The starting design is a helical minibinder of 94 residues that rests its second and third helices against the strands and loops of its target, a Rieske domain-containing protein.

Target sequence: MSEFKKALAKSELELGKGKVVEMDGNQIAVFNVDGQFCAVDNTCPHRGGPLGEGELSGKTVTCPLHGWEFDVCSGAYMHDPNEKLKIYEVKTEGEDVLVSI

Starting sequence: SRRRRREREKRELLREARELRREMEELLRIFREFGDEENARRVERQLRVFEANIRRILDEVEDLDEIVEELRDIVDSLEEIIEYLERRIRELLR

The two are predicted to dock like this:
Amino acid sequence: MSEFKKALAKSELELGKGKVVEMDGNQIAVFNVDGQFCAVDNTCPHRGGPLGEGELSGKTVTCPLHGWEFDVCSGAYMHDPNEKLKIYEVKTEGEDVLVSI
Amino acid sequence: SRRRRREREKRELLREARELRREMEELLRIFREFGDEENARRVERQLRVFEANIRRILDEVEDLDEIVEELRDIVDSLEEIIEYLERRIRELLR
């Protein structure tokens, strides 16, 4: 079981926003979905667009390169549920957002 | 020549992009008419992404082969999105 490591402080990530963090050689996109933190692989499976830089609407992020839409908490591709992002387990401890690689 | 073929491909993709933009604008009108605000906003986001990438490709990418490849990717992606949205409209009409 992978250990939880600090990705960022809660104050670094506003409601409805995402941020890219690098942890153990992985680029991870972390989102604040109405106070719930969710994390997915930052690399869009289509052409590698940076999902953490995409527009978040509810739980849905839109990739800035080609507009693919994913649920950031389940990893599901909105237009074909057979396509999924890798997701990461997230928890909070005090002011820290922790991600399990 | 190969360059002449790629220039022709670029022009065709830009024409196709303009047609797809018009299709998206019609879908936006339909979703607004039916009061489907979620999909109307989705169309608006998709158009913003599409237009930003077309502008970037034309303004910042210098290699003709790369321009053609990137335009094709953008066009193909928008076609998939349009197919999805058309399915949503057929569901509204049932």

All structures here are predicted, and every judgement of binding is computed from them rather than measured.

On the binder's second helix, Arg42 and Arg45 form salt bridges with target Glu69, and Arg48 with target Glu55, while Gln46, Val49 and Asn53 follow the target from Pro64 to Gly67. On the third helix, Asp73 pairs with target Arg47, Ile74 meets target His66, and Tyr84 lies against target His79. Each step replaces binder residues in the current lead, the best design so far.

## Step 1: Arg45 and Ile74

Serine in place of Arg45 and valine in place of Ile74 shorten side chains that reach target Glu55 and Glu69, and target His66, respectively. With the binder so modified, its predicted affinity falls. No reliable pose emerges, but the loss of the arginine's salt bridge is a plausible cause.

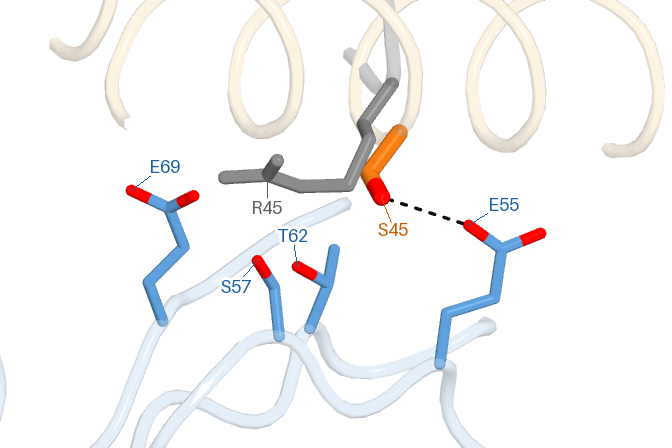
Serine in place of Arg45, with the old side chain gray, the new one orange, and target residues, including Glu55 and Glu69, blue. Throughout, dashed lines are the polar contacts of just the one model drawn; some don't hold up in repeat predictions, and the text doesn't count them.

## Step 2: Ser77 and Tyr84

Tyrosine replaces Ser77, which grazes target His46, His66 and Trp68, and arginine replaces Tyr84, which lies on target His79. The binder's modelled hold is essentially unchanged. Both new residues hydrogen-bond to target His79, and the tyrosine also reaches target Gly67 and Trp68. Contacts lost at target Glu69 and Pro64 may offset these gains.

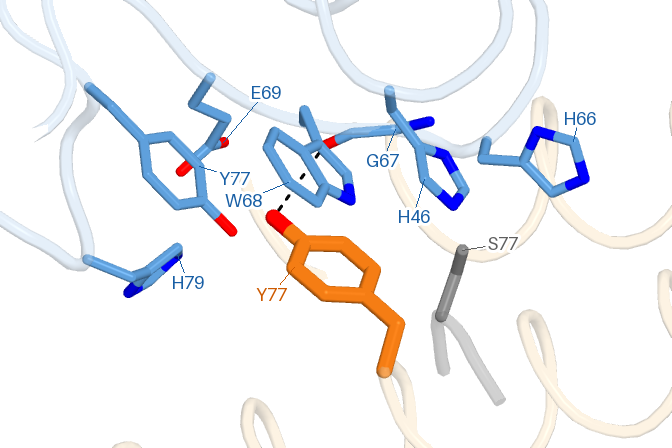
Tyrosine in place of binder Ser77, with target Gly67, Trp68 and His79.

## Step 3: Arg42 and Arg48

Tyrosine in place of Arg42 and alanine in place of Arg48 alter the partners of target Glu69 and Glu55. Together they make for a worse predicted binder. Its placement is uncertain, though less positive charge probably suits this acidic patch poorly.

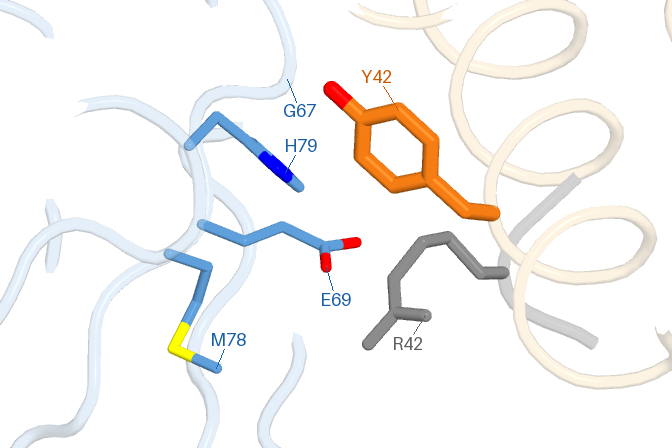
Tyrosine in place of Arg42, with target Glu69, Met78 and His79.

## Step 4: Val49 and Glu80

Arginine replaces Val49, which sits against target His66, and aspartate replaces Glu80, which skims target Trp68 and Tyr77. In this model, the pair appears to leave the design worse at binding. No dependable structure shows why, although a long, charged side chain may fit badly where valine meets the loop.

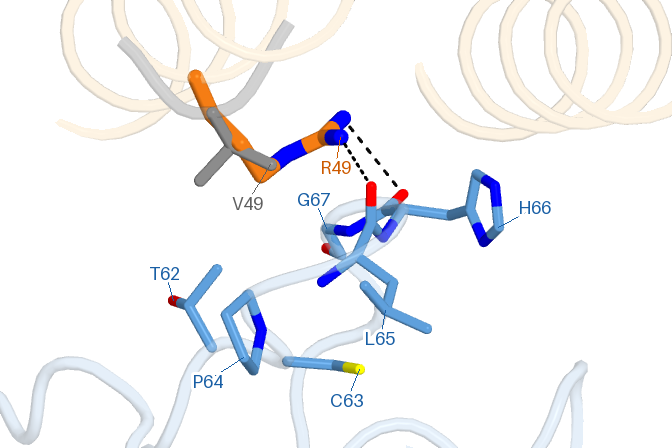
Arginine in place of Val49, with target residues Thr62 to Gly67.

## Step 5: Gln46 and Val49

Serine replaces Gln46, which hydrogen-bonds to target Glu69 and the Gly67 backbone, and asparagine replaces Val49 beside target His66. Per the model, this probably impairs recognition of the target. The new contacts are unresolved; serine may be too short for glutamine's bonds, or asparagine too polar for valine's place.

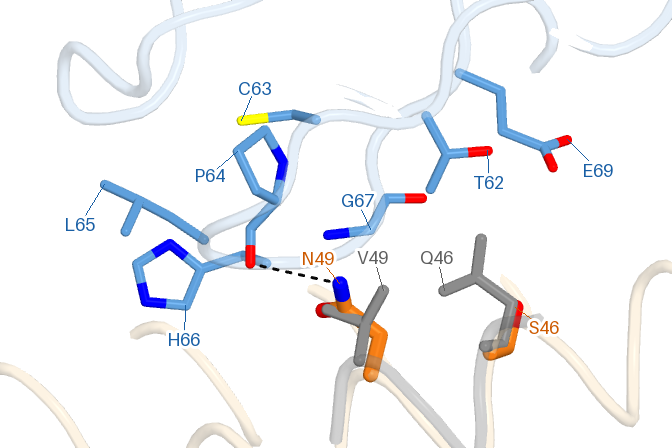
Serine in place of Gln46 and asparagine in place of Val49, with target His66, Gly67 and Glu69.

## Step 6: Arg42 and Arg45

Lysine in place of Arg42 and histidine in place of Arg45 change the residues that pair with target Glu69. Through these replacements, computed affinity falls, and the binder finds no settled position. Lysine keeps the charge but lacks arginine's broad hydrogen-bonding group, and histidine is shorter and mostly neutral, so either could weaken the pairing.

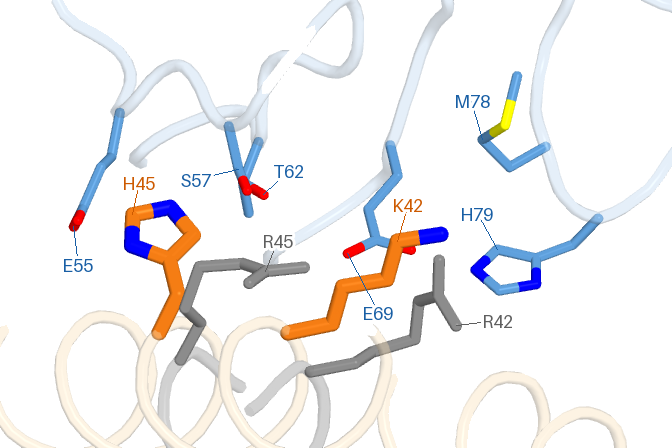
Lysine in place of Arg42 and histidine in place of Arg45, with target Glu55 and Glu69.

## Step 7: Arg45 and Gln46

Asparagine replaces Arg45 and alanine replaces Gln46, neighbours that between them contact target Glu55, Gly67 and Glu69. The predicted hold on the target loosens. The geometry is in doubt, but asparagine cannot form a salt bridge, nor alanine a side-chain hydrogen bond, and either loss may matter.

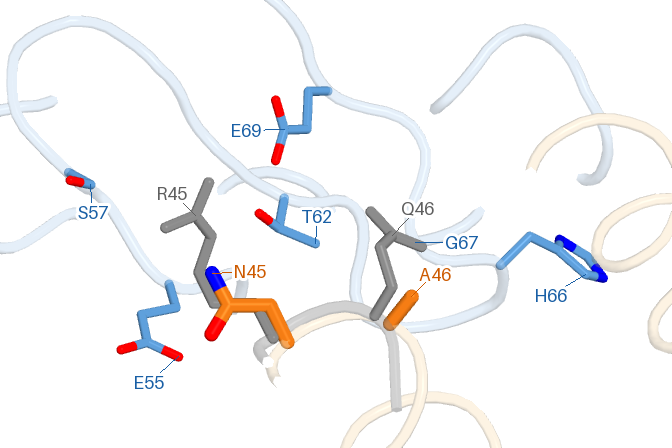
Asparagine in place of Arg45 and alanine in place of Gln46, with target Glu55, Gly67 and Glu69.

## Step 8: Met24 and Asn53

Tyrosine replaces Met24, a first-helix residue without lasting target contact, and glutamine replaces Asn53, which bonds to the backbone of target Pro64 and Leu65. The result is a binder of about the same predicted strength. Without a trustworthy pose, it is unclear whether glutamine keeps those bonds.

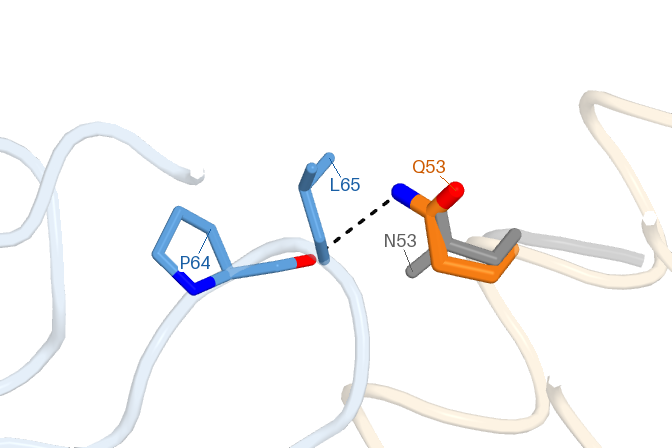
Glutamine in place of Asn53, with target Pro64 and Leu65.

## Step 9: Arg45 and Gln46

Lysine replaces Arg45, a partner of target Glu69, and threonine replaces Gln46, which also bonds to target Gly67. The modelled design appears worse at binding, and its contacts cannot be assigned. Positive charge alone may not suffice at position 45, or threonine may lack the reach needed at 46.

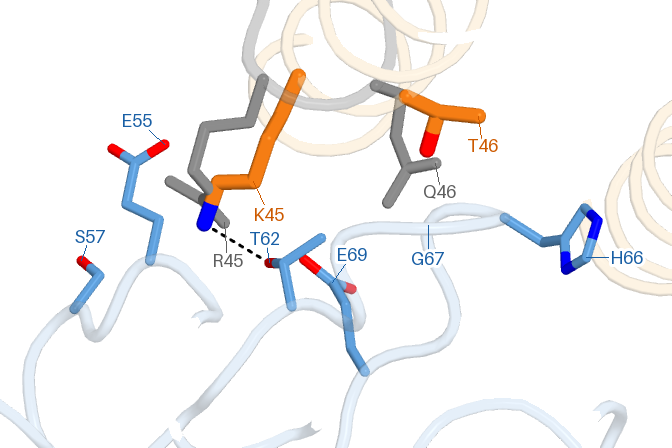
Lysine in place of Arg45 and threonine in place of Gln46, with target Glu55, Gly67 and Glu69.

## Step 10: Glu80 and Ile81

Methionine replaces Glu80, at the fringe of target Trp68 and Tyr77, and glutamine replaces Ile81, which brushes target His66, Gly67 and His79. Per the model, recognition probably stays intact. Methionine settles against target Trp68 and the new glutamine remains peripheral, but binder Gln46 loses its hydrogen bonds to the target, perhaps cancelling any benefit.

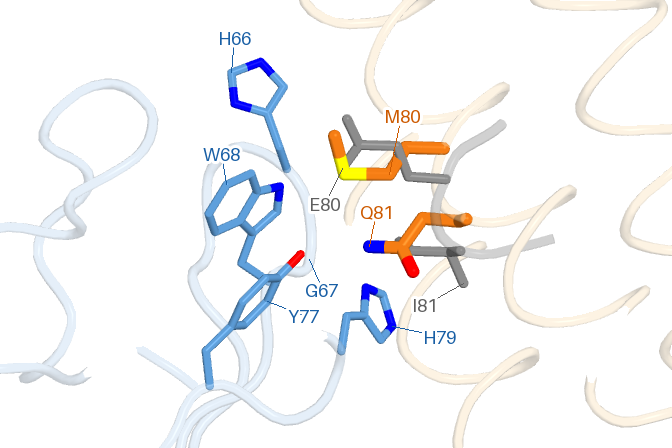
Methionine in place of Glu80 and glutamine in place of Ile81, with target Trp68 and His79.

## Step 11: Ile74 and Tyr84

Leucine replaces Ile74, against target His66, and tryptophan replaces Tyr84, against target His79. Through these replacements, predicted affinity rises sharply, and this variant succeeds the starting design as the current lead. Both positions keep their partners, and binder Ile81 now presses on target His79, although Gln46 loses its bond to target Glu69. A better fit around the histidines is possible, but the contacts explain little of so large a gain, and neither replacement can be credited alone.

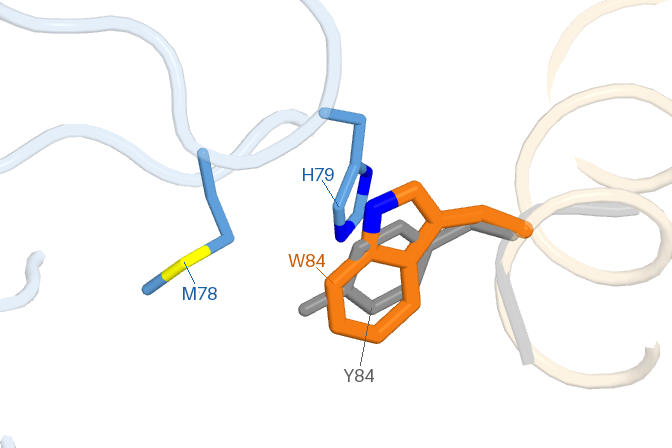
Tryptophan in place of Tyr84, with target Met78 and His79.

## Step 12: Arg45 and Asn53

Valine replaces Arg45, which pairs with target Glu69, and methionine replaces Asn53, which bonds to the backbone of target Pro64 and Leu65. The binder's computed hold loosens. Valine touches target Glu55 and Thr62, and methionine target Leu65, but the salt bridge and backbone bonds disappear, as does the contact of binder Val49 with target His66. Nonpolar contact seems a poor substitute for these polar interactions.

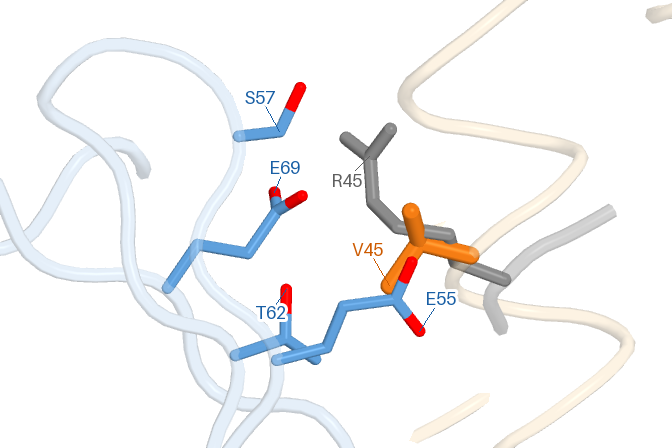
Valine in place of Arg45, with target Glu55, Thr62 and Glu69.

## Step 13: Arg42 and Asp73

Glutamine replaces Arg42 and leucine replaces Asp73, the salt-bridge partners of target Glu69 and Arg47 respectively. This makes for a far worse predicted binder, with no well-defined pose. Removing a charge pair from each contacting helix may leave both poorly anchored.

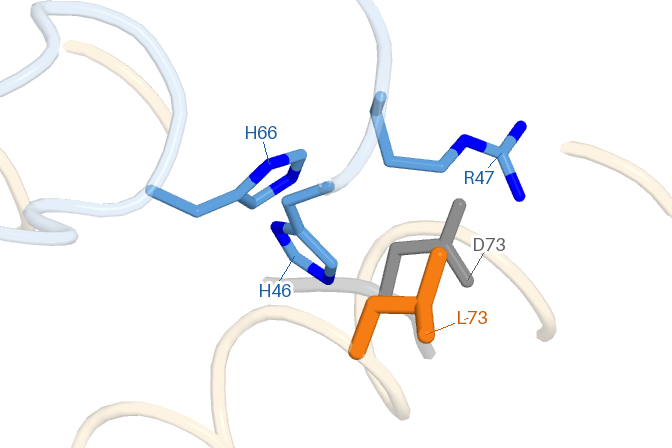
Leucine in place of Asp73, with target His46, Arg47 and His66.

## Step 14: Gln46 and Trp84

Histidine replaces Gln46, bonded to the backbone of target Gly67, and valine replaces Trp84, on target His79. In this model, the design appears no better or worse at binding. The new histidine hydrogen-bonds to target Glu69, possibly compensating for the salt bridge that binder Arg45 loses. Valine still meets target His79, suggesting that a large ring is not indispensable at position 84.

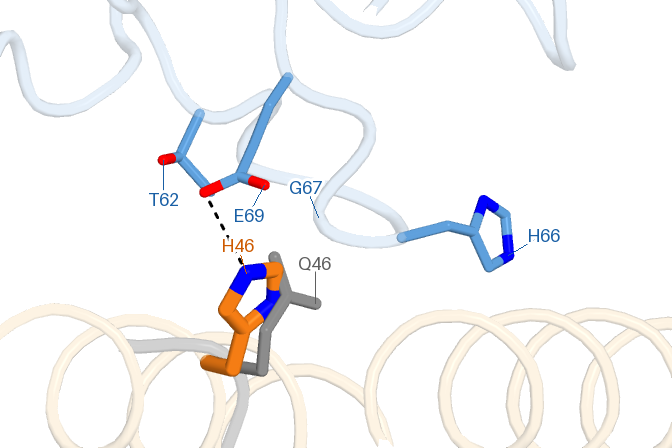
Histidine in place of binder Gln46, with target Gly67 and Glu69.

## Step 15: Ser77 and Trp84

Lysine replaces Ser77, which in the current lead hydrogen-bonds to target Trp68 and the His66 backbone, and phenylalanine replaces Trp84 beside target His79. Per the model, this probably impairs recognition severely, and no credible arrangement is found. Since position 84 accepts valine in step 14, suspicion falls on the lysine. Its charge may matter more than its size, as tyrosine is tolerated there in step 2, albeit in a different background.

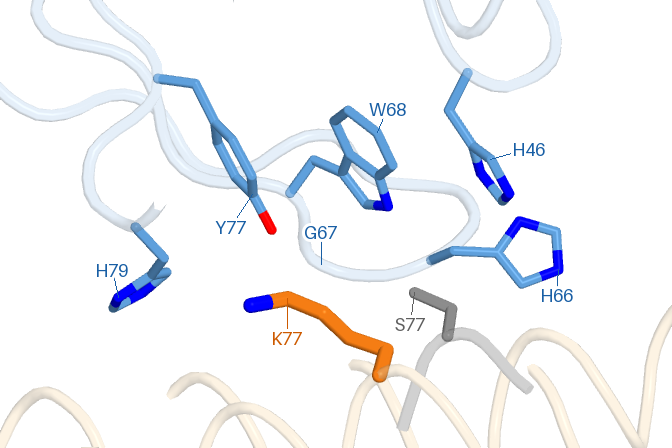
Lysine in place of binder Ser77, with target His46, His66 and Trp68.

## Step 16: Arg48 and Asp73

Asparagine replaces Arg48, paired with target Glu55, and histidine replaces Asp73, paired with target Arg47. The expected hold on the target is about the same. Asparagine makes no persistent contact, whereas histidine hydrogen-bonds to target Arg47 and rests against target His66. The Arg48 bridge therefore seems dispensable here, and a hydrogen bond may serve at position 73.

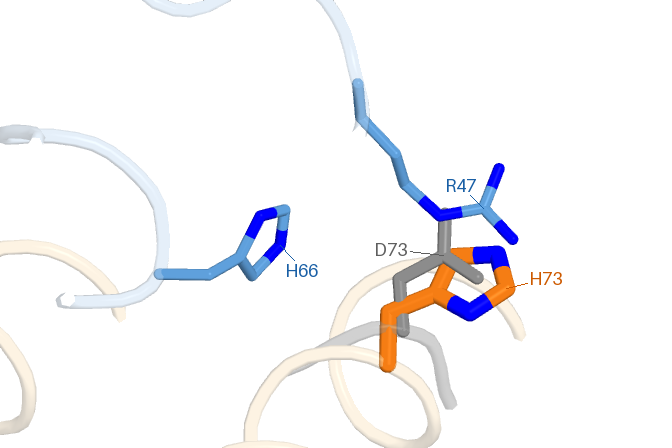
Histidine in place of Asp73, with target Arg47 and His66.

## Step 17: Ser77 and Leu85

Glycine replaces Ser77, bonded to target His66 and Trp68, and histidine replaces Leu85, which has no consistent target contact. The predicted hold tightens greatly, and the variant becomes the current lead. Glycine only grazes target His66, and His85 stays off the interface. Elsewhere, binder Asp73 gains a hydrogen bond to target His66, Glu80 bonds to target His46, and Val49 reaches target Gly67, while binder Asn53, Leu74 and Ile81 lose some packing. Removing the serine side chain may let the helix reseat against the loops, although a contribution from His85 cannot be excluded.

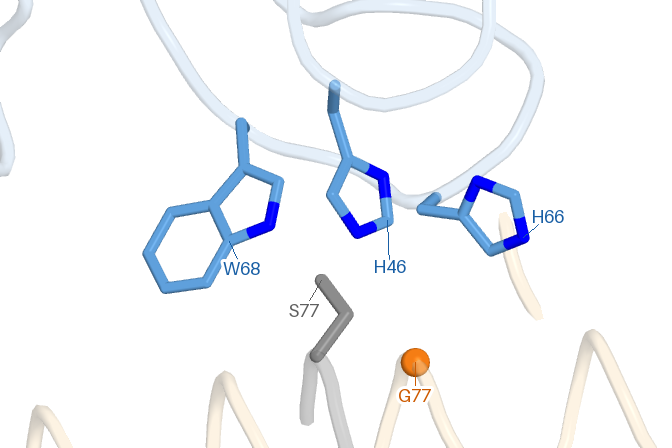
Glycine in place of binder Ser77, with target His46, His66 and Trp68.

## The resulting design

The best design overall carries Leu74 and Trp84 from step 11 and Gly77 and His85 from step 17, and is predicted to bind far better than the start, in a well-defined pose.

Final sequence: SRRRRREREKRELLREARELRREMEELLRIFREFGDEENARRVERQLRVFEANIRRILDEVEDLDEIVEELRDLVDGLEEIIEWHERRIRELLR

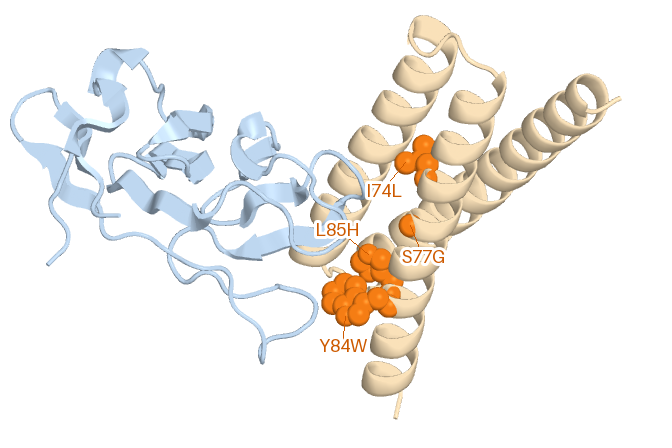
The whole final complex, with the target pale blue, the binder pale orange, and side chains that differ from the start as orange spheres.

On the binder's second helix, the predictions favor arginines at 42 and 45 facing target Glu69, with Arg48 apparently less important. They also favor a hydrogen-bonding residue of adequate reach at 46, such as glutamine or histidine, a compact nonpolar residue at 49 against target His66, and asparagine at 53 for the backbone of target Pro64 and Leu65.

On the third helix, they favor a polar partner for target Arg47 at 73, glutamate at 80 for target His46, and nonpolar side chains at 81 and 84 over target Trp68 and His79. Leu74 with Trp84, and Gly77 with His85, are supported only as pairs. The changes to avoid, likewise inferred from paired replacements, are giving up Arg42 or Arg45, shortening residue 46, making 49 polar or charged, making 53 or 73 nonpolar, and placing lysine at 77.